Student: The target is the bacterial small ribosomal subunit protein uS11: MAKGKKVKAKVKKKKKLHVPVGRLFVTSTYNNTVITLTDVDGNVLSWSSGGHIGYKGARKATAFSAQQAAEKLIDLALSQFQMKKLSIMSKGPGLGREPVIRSFQGSPIEVTSIKDVTPRPHNGTRDRSIKRK

The starting design is a 74-residue minibinder: SERERRERRFLTAIEEAMEIVAEEEERNGGTFLNERGETLELGSMEFFRQMMRRVAERGSPEAREGAREYLASQ

Here is the predicted structure of the unmutated complex.
């Protein structure tokens, strides 16, 4: 239950945690991109989205809005969490996946792995792999 | 693996949270309130937790499990 892994005074003020290794979850749809920053245990540290950056409607799903959301989280990861490394897991068909990954790869944070778990159109038929069935 | 399945459930919960947010944006113009009737700030951790609570109550089976796992770890 306890949040703050080592800080017992809790987060009454803007604290800086030491989270040198984290995970990034990228969820992209046709309508929006949401990115979620966690520690290795899955505790969510922060999150961002195209809508949170102020874009509305179709612009929430653009590559640019996803890049802006990523840059915000990169800044937080460095300034609040002292993050050094992270791994990325992504799901979804939206345009935001690639810009987010590129933004993190261009940052001081080392991207240790990238995994895409998006279901494929021919999912479950790999052995036949085609619509022949 | 168990870790990959937990992470997949978490991603599914986030997807369904995004759907709930989109529905509420259409219904009420994007204003979200906490239990005390106060506006939830988009981008805050309280907002994220509230959306996960809603997924835990009314999401698909996989999303409900992922949301409940997240909430239990908080």
């Amino acid at each position: 239950m306890a949040k703050g892994k080592k800080v017992k005074a809790k987060v009454k003020k803007k604290k800086k945690l030491h989270v040198p290794v984290g995970r990034l979850f990228v969820t992209s749809t046709y309508n929006n991109t949401v990115i979620t920053l966690t520690d290795v245990d899955g505790n969510v540290l922060s999150w961002s989205s195209g809508g949170h950056i102020g874009y509305k409607g179709a612009r929430k799903a653009t590559a640019f809005s996803a890049q802006q959301a990523a840059e915000k989280l990169i800044d937080l990861a460095l300034s609040q969490f002292q993050m050094k490394k992270l791994s990325i897991m992504s799901k979804g068909p939206g345009l935001g996946r690639e810009p987010v990954i590129r933004s993190f790869q261009g940052s001081p944070i080392e991207v240790t792995s990238i995994k895409d778990v998006t279901p494929r159109p021919h999912n479950g038929t790999r052995d036949r792999s085609i619509k022949r069935k | 693996s168990e870790r990959e399945r937990r992470e997949r459930r978490f991603l599914t919960a986030i997807e369904e949270a995004m759907e709930i947010v989109a529905e509420e944006e259409e219904r009420n113009g994007g204003t979200f309130l906490n239990e005390r009737g106060e506006t939830l700030e988009l981008g805050s951790m309280e907002f994220f937790r509230q959306m996960m609570r809603r997924v835990a109550e009314r999401g698909s089976p996989e999303a409900r499990e992922g949301a409940r796992e997240y909430l239990a770890s908080q």

Tutor: All the structures and outcomes we discuss come from a structure prediction model, and none is a binding measurement.

Student: What does I14V do? Binder I14, in the first helix, rests against target T27 and V34.

Tutor: The prediction is essentially unchanged, so the starting design remains the reference. Valine is one carbon smaller but still reaches both residues, although binder F48 loses contact with target T36.

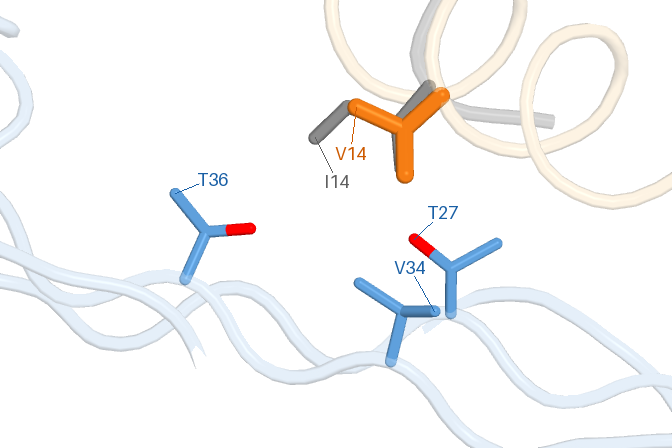
Binder I14V near target T27, V34 and T36, with the old side chain gray, the new one orange and target residues blue. Dashes in these pictures mark polar contacts in a single prediction; only those that persist from model to model count as bonds in the text.

Student: And F10D? Binder F10, in the same helix, lies against target F25, T36 and V44.

Tutor: It is predicted to destabilize the complex severely and is dropped. The model cannot place the binder with confidence, so there are no new contacts to interpret. Probably a small, charged aspartate cannot replace an aromatic ring on this largely nonpolar patch, where it would have to give up surrounding water.

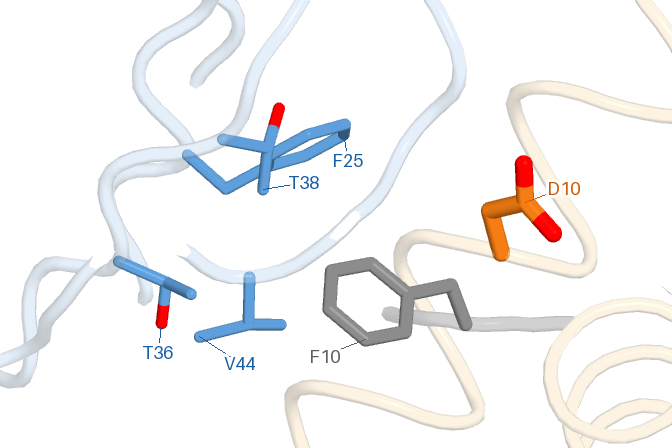
Binder F10D near target F25, T36, T38 and V44.

Student: What about G43L? This binder loop glycine makes a backbone hydrogen bond to target W47.

Tutor: The variant comes out ahead in the prediction and becomes the reference. Leucine keeps that bond and adds packing against target W47, S48 and H52, while binder M51 also meets W47. The gain likely comes from covering surface that glycine, with no side chain, leaves open.

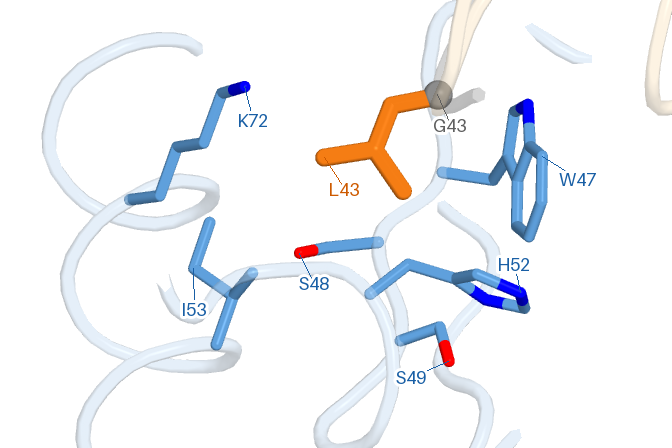
Binder G43L near target W47, S48, S49, H52, I53 and K72.

Student: How does I14V fare with L43 in place? Binder I14 still sits on target T27 and V34.

Tutor: Here it comes out far behind in the prediction, and isoleucine stays. Valine only grazes target T27, V34 and T36. The shorter side chain seems to fit loosely in this background, though it was tolerated in the starting design.

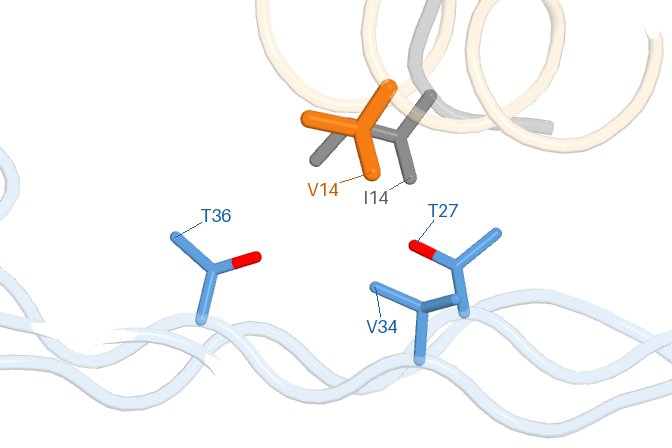
Binder I14V in the G43L background, near target T27, V34 and T36.

Student: Suppose the same isoleucine on target T27 and V34 becomes threonine, I14T?

Tutor: That is predicted to destabilize the complex greatly, so it is set aside. Threonine hardly reaches target T27, V34 and T36. Binder R3 gains a hydrogen bond to the target V40 backbone, but binder R8 and M51 lose their packing on target V117 and W47. Since valine fares similarly in this background, lost bulk may matter more than the added hydroxyl.

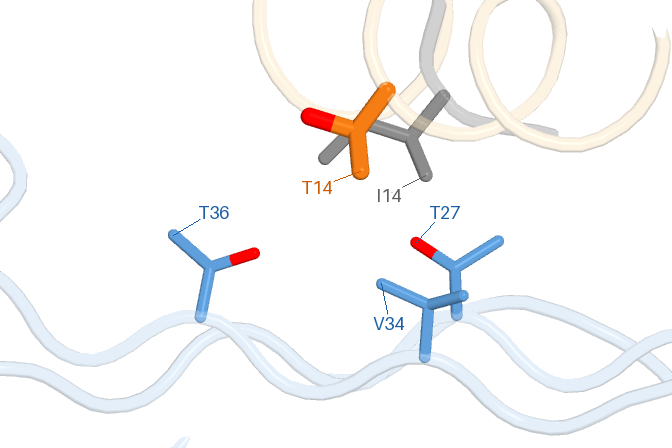
Binder I14T near target T27, V34 and T36.

Student: What happens with Q50A? Binder Q50, in the second helix, has no lasting contact with the target.

Tutor: This mutation is predicted to stabilize the complex, making G43L/Q50A the reference. Alanine makes no steady contact either, but binder F47 now reaches target H52. Alanine favors helices and may help position this one, though the contacts do not establish that.

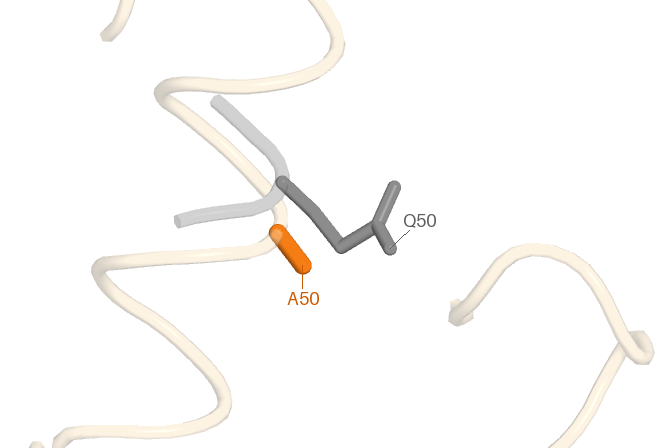
Binder Q50A, with no target residue close enough to be drawn.

Student: And E25Q? In the reference, binder E25 of the first helix leans on target H52 and hydrogen bonds to it.

Tutor: The prediction puts it behind, and glutamate is retained. Glutamine moves to target Y55, packing on it and hydrogen bonding to its backbone. Binder L43 and F47 both lose target H52, and L43 loses target S49 too. The carboxylate may hold the histidine where other binder residues can pack around it.

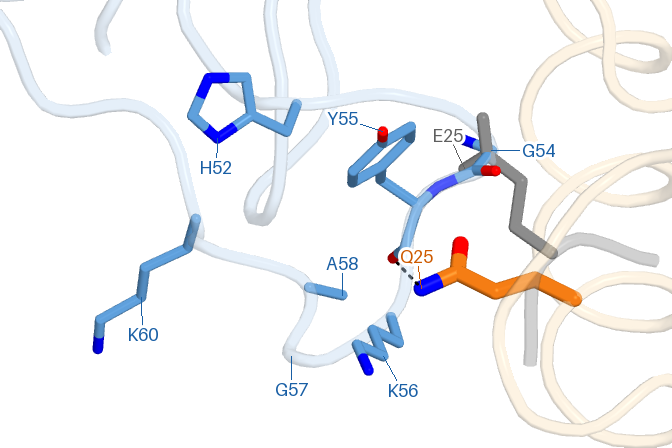
Binder E25Q near target H52, Y55 and K60.

Student: What does I14V do in the G43L/Q50A background, where binder I14 again contacts target T27 and V34?

Tutor: It comes out about level in the prediction, leaving the reference as it is. Valine keeps target V34 and loses T27. So the same mutation is neutral in two backgrounds and very costly in another, a difference the contacts don't fully explain.

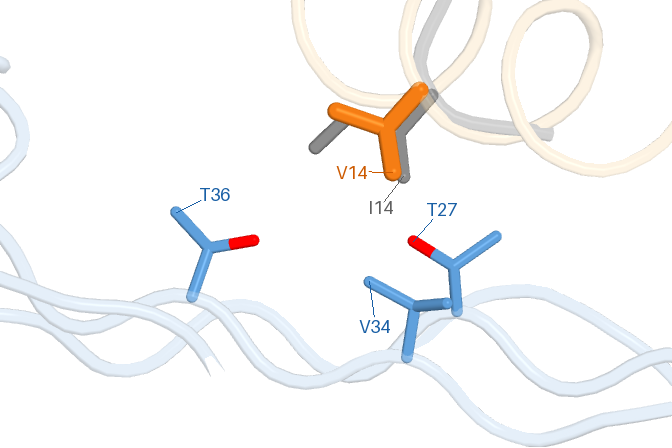
Binder I14V in the G43L/Q50A background, near target T27, V34 and T36.

Student: How about L42G? Binder L42, in the loop, only brushes target H52.

Tutor: No real change is predicted, and the mutation isn't adopted. Glycine has no steady target contact, and binder M51 comes off target W47. The leucine apparently contributes little here.

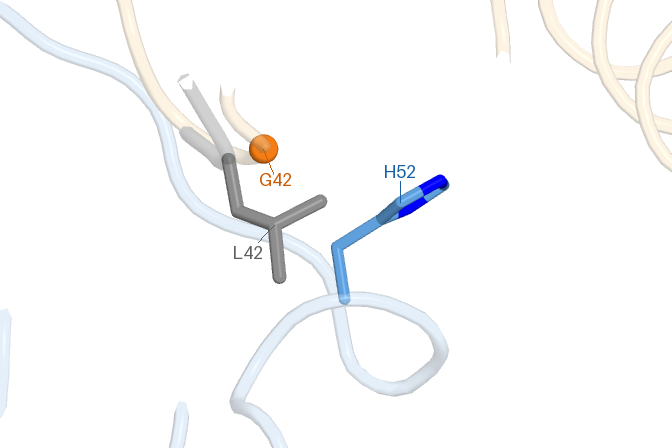
Binder L42G near target H52.

Student: What of F47T? Binder F47, in the second helix, packs against target W47 and H52.

Tutor: A large destabilization is predicted, so phenylalanine stays. Threonine touches target W47 but not H52. Binder L42 picks up H52, while binder L43 loses its backbone hydrogen bond to W47. A small, polar side chain probably cannot span the two target rings or support the neighboring loop.

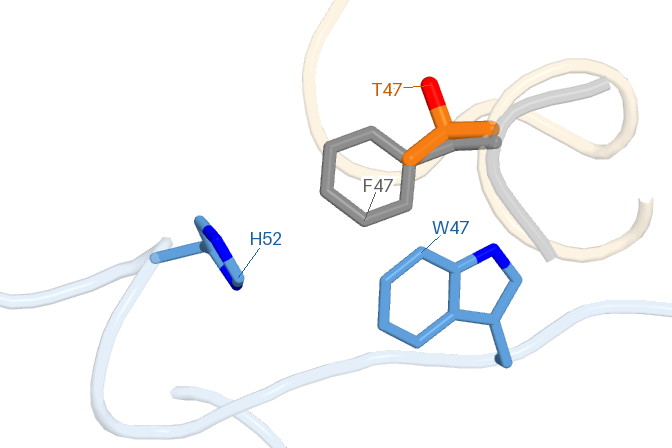
Binder F47T near target W47 and H52.

Student: And E41S? Binder E41 is a loop residue without a steady partner on the target.

Tutor: It falls far behind in the prediction and is discarded. Serine has no steady partner either. Binder V21 gains target I53, but binder L43 and F47 lose target H52. The effect looks indirect, perhaps through loop shape or weaker attraction to this lysine-rich target, and the contacts leave the cause open.

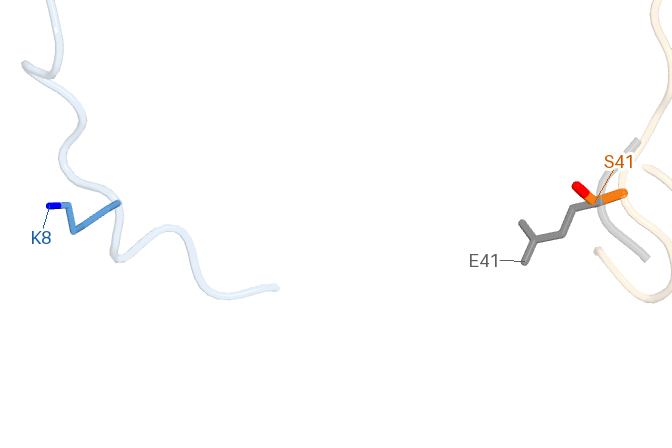
Binder E41S near target K8.

Student: What if binder F47, against target W47 and H52, becomes leucine, F47L?

Tutor: This variant is predicted to destabilize the complex sharply and isn't kept. Leucine contacts only target W47. Binder E25 loses both its hydrogen bond and its packing with target H52, and binder L43 leaves target S49. Taken with threonine, this suggests that being nonpolar is not enough, and that the ring's reach and flat shape matter.

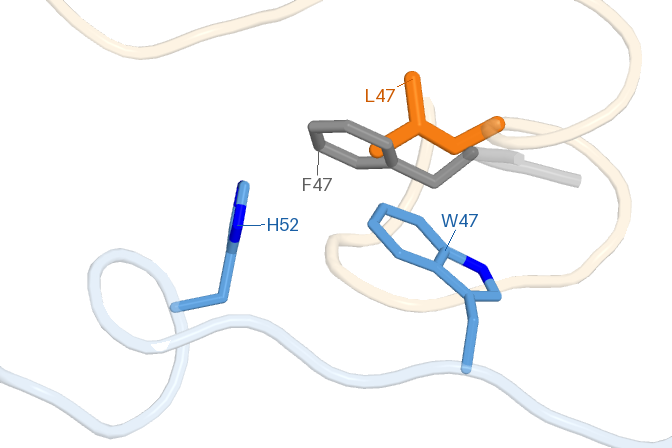
Binder F47L near target W47 and H52.

Student: How does M45F do? Binder M45, in the second helix, touches target V44.

Tutor: It neither gains nor loses appreciably in the prediction, so methionine remains. Phenylalanine keeps target V44 and adds target K14 and L45. There seems to be room for a ring, but extra contacts don't automatically help.

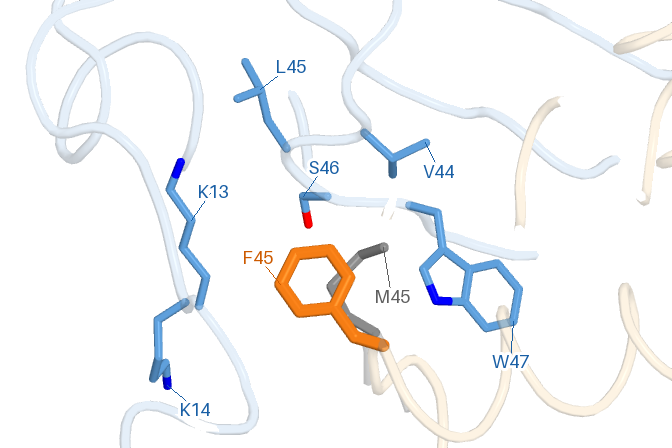
Binder M45F near target K14, V44 and L45.

Student: And R8K? Binder R8, in the first helix, packs on target V117 and sits near the similarly charged target K115.

Tutor: The two are about even in the prediction, and the reference stands. Lysine still packs on target V117, and the close approach to K115 is gone. Both side chains are long and positive, which probably makes them interchangeable here.

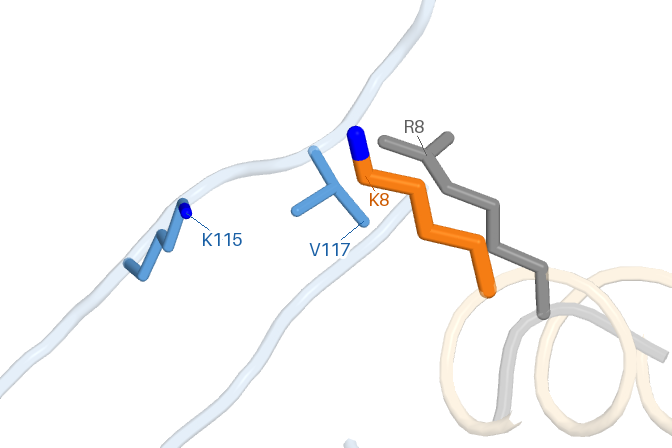
Binder R8K near target K115 and V117.

Student: What about L42P, at the binder loop leucine that just skims target H52?

Tutor: Proline comes out ahead in the prediction, and G43L/Q50A/L42P becomes the reference. It packs against target H52, although binder M51 loses target W47. Its ring restricts the backbone and may hold the loop in a suitable shape. That would fit with flexible glycine bringing no gain at this position.

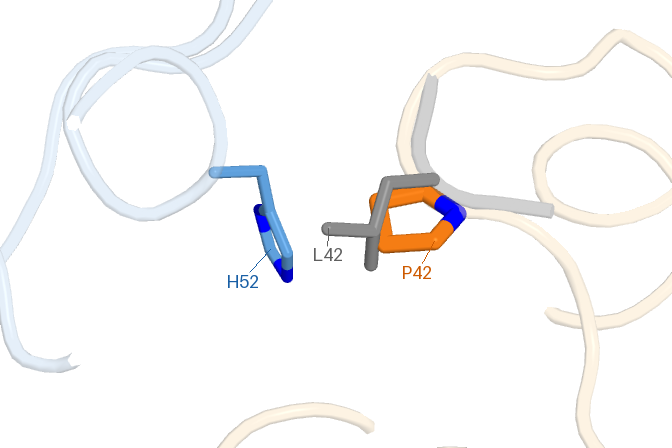
Binder L42P near target H52.

Student: And L43M? Binder L43 now packs on target W47, S48, S49, H52, I53 and K72, and keeps its backbone hydrogen bond to W47.

Tutor: The predicted stability is much the same, so leucine is retained. Methionine preserves the bond and the packing on target W47, S48, H52 and I53. Binder F10 loses target V44, and binder F47 loses target H52. A nonpolar side chain of similar size seems to fill the site adequately.

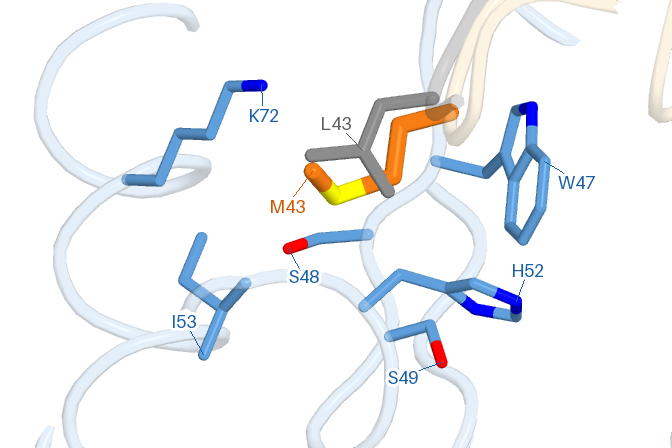
Binder L43M near target W47, S48, S49, H52, I53 and K72.

Student: What does L43N do at that same binder site, beside target W47, H52 and I53?

Tutor: It is predicted to destabilize the complex and is not carried forward. Asparagine keeps the backbone bond to target W47 and adds a hydrogen bond to the target S49 backbone. However, leucine's packing disappears, and binder F47 loses target H52. Across glycine, leucine, methionine and asparagine, nonpolar bulk appears to be what this site rewards.

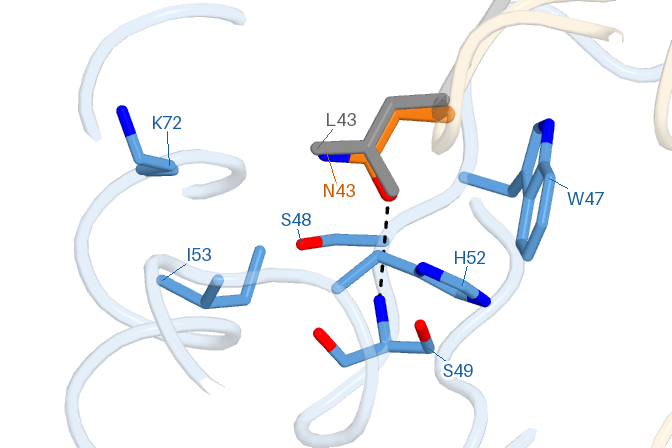
Binder L43N near target W47, S48, S49, H52, I53 and K72.

Student: And M18Y? Binder M18, in the first helix, lies across target T27, T29, N32, T33 and V34.

Tutor: The prediction places it far behind, so methionine stays. Tyrosine keeps only target V34 from that patch and reaches target W47 and H52 instead. Binder F10 loses target T36, and binder L43 loses target I53. The rigid ring probably cannot follow the surface as flexible methionine does, and it may disturb the neighboring packing.

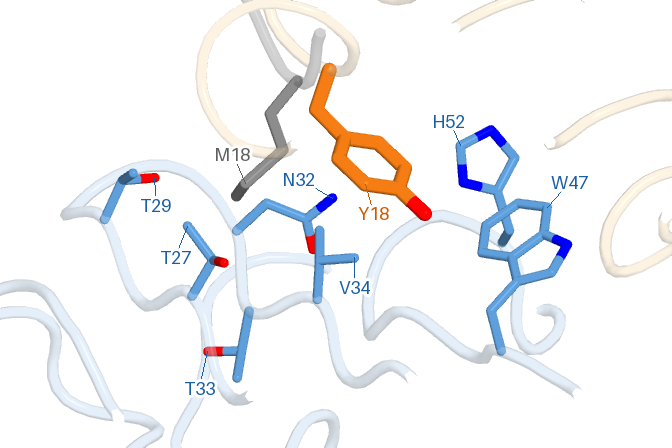
Binder M18Y near target T27, T29, N32, T33, V34, W47 and H52.

Student: Which design is best overall?

Tutor: L42P/G43L/Q50A comes out far ahead of the start in the prediction, with a confidently modelled interface. Its sequence is: SERERRERRFLTAIEEAMEIVAEEEERNGGTFLNERGETLEPLSMEFFRAMMRRVAERGSPEAREGAREYLASQ

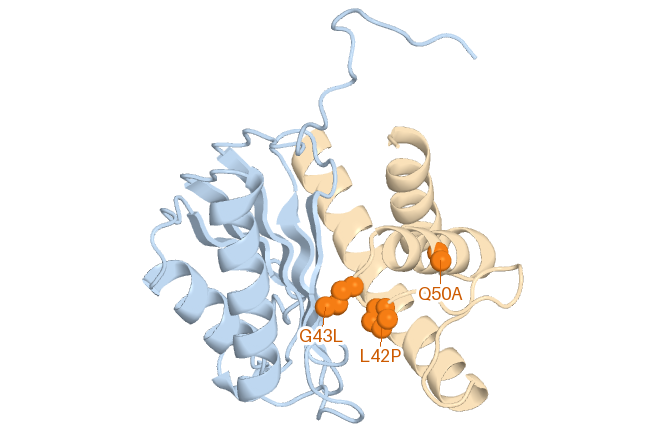
The final complex, with the target pale blue, the binder pale orange and the side chains that differ from the start shown as orange spheres.

Student: So what does this target want from a binder?

Tutor: The predictions favor nonpolar side chains along the target's strands: aromatic F10 over target F25, T36 and V44, I14 over target T27 and V34, and flexible M18 beside it. Binder E4, E7 and E15 form modelled salt bridges with target K115, R23 and K91, though no variant tests them.

Around target W47 and H52, the predictions favor a binder with proline at 42, leucine or methionine at 43, phenylalanine at 47 and glutamate at 25, along with backbone hydrogen bonds from the loop to W47. Binder A50 and E41 are also preferred, despite having no steady target contact.

They argue against aspartate at binder position 10, tyrosine at 18, asparagine at 43 and smaller side chains at 47. Shortening I14 is a risk that depends on the rest of the binder, and a new hydrogen bond is a poor trade when it costs established packing.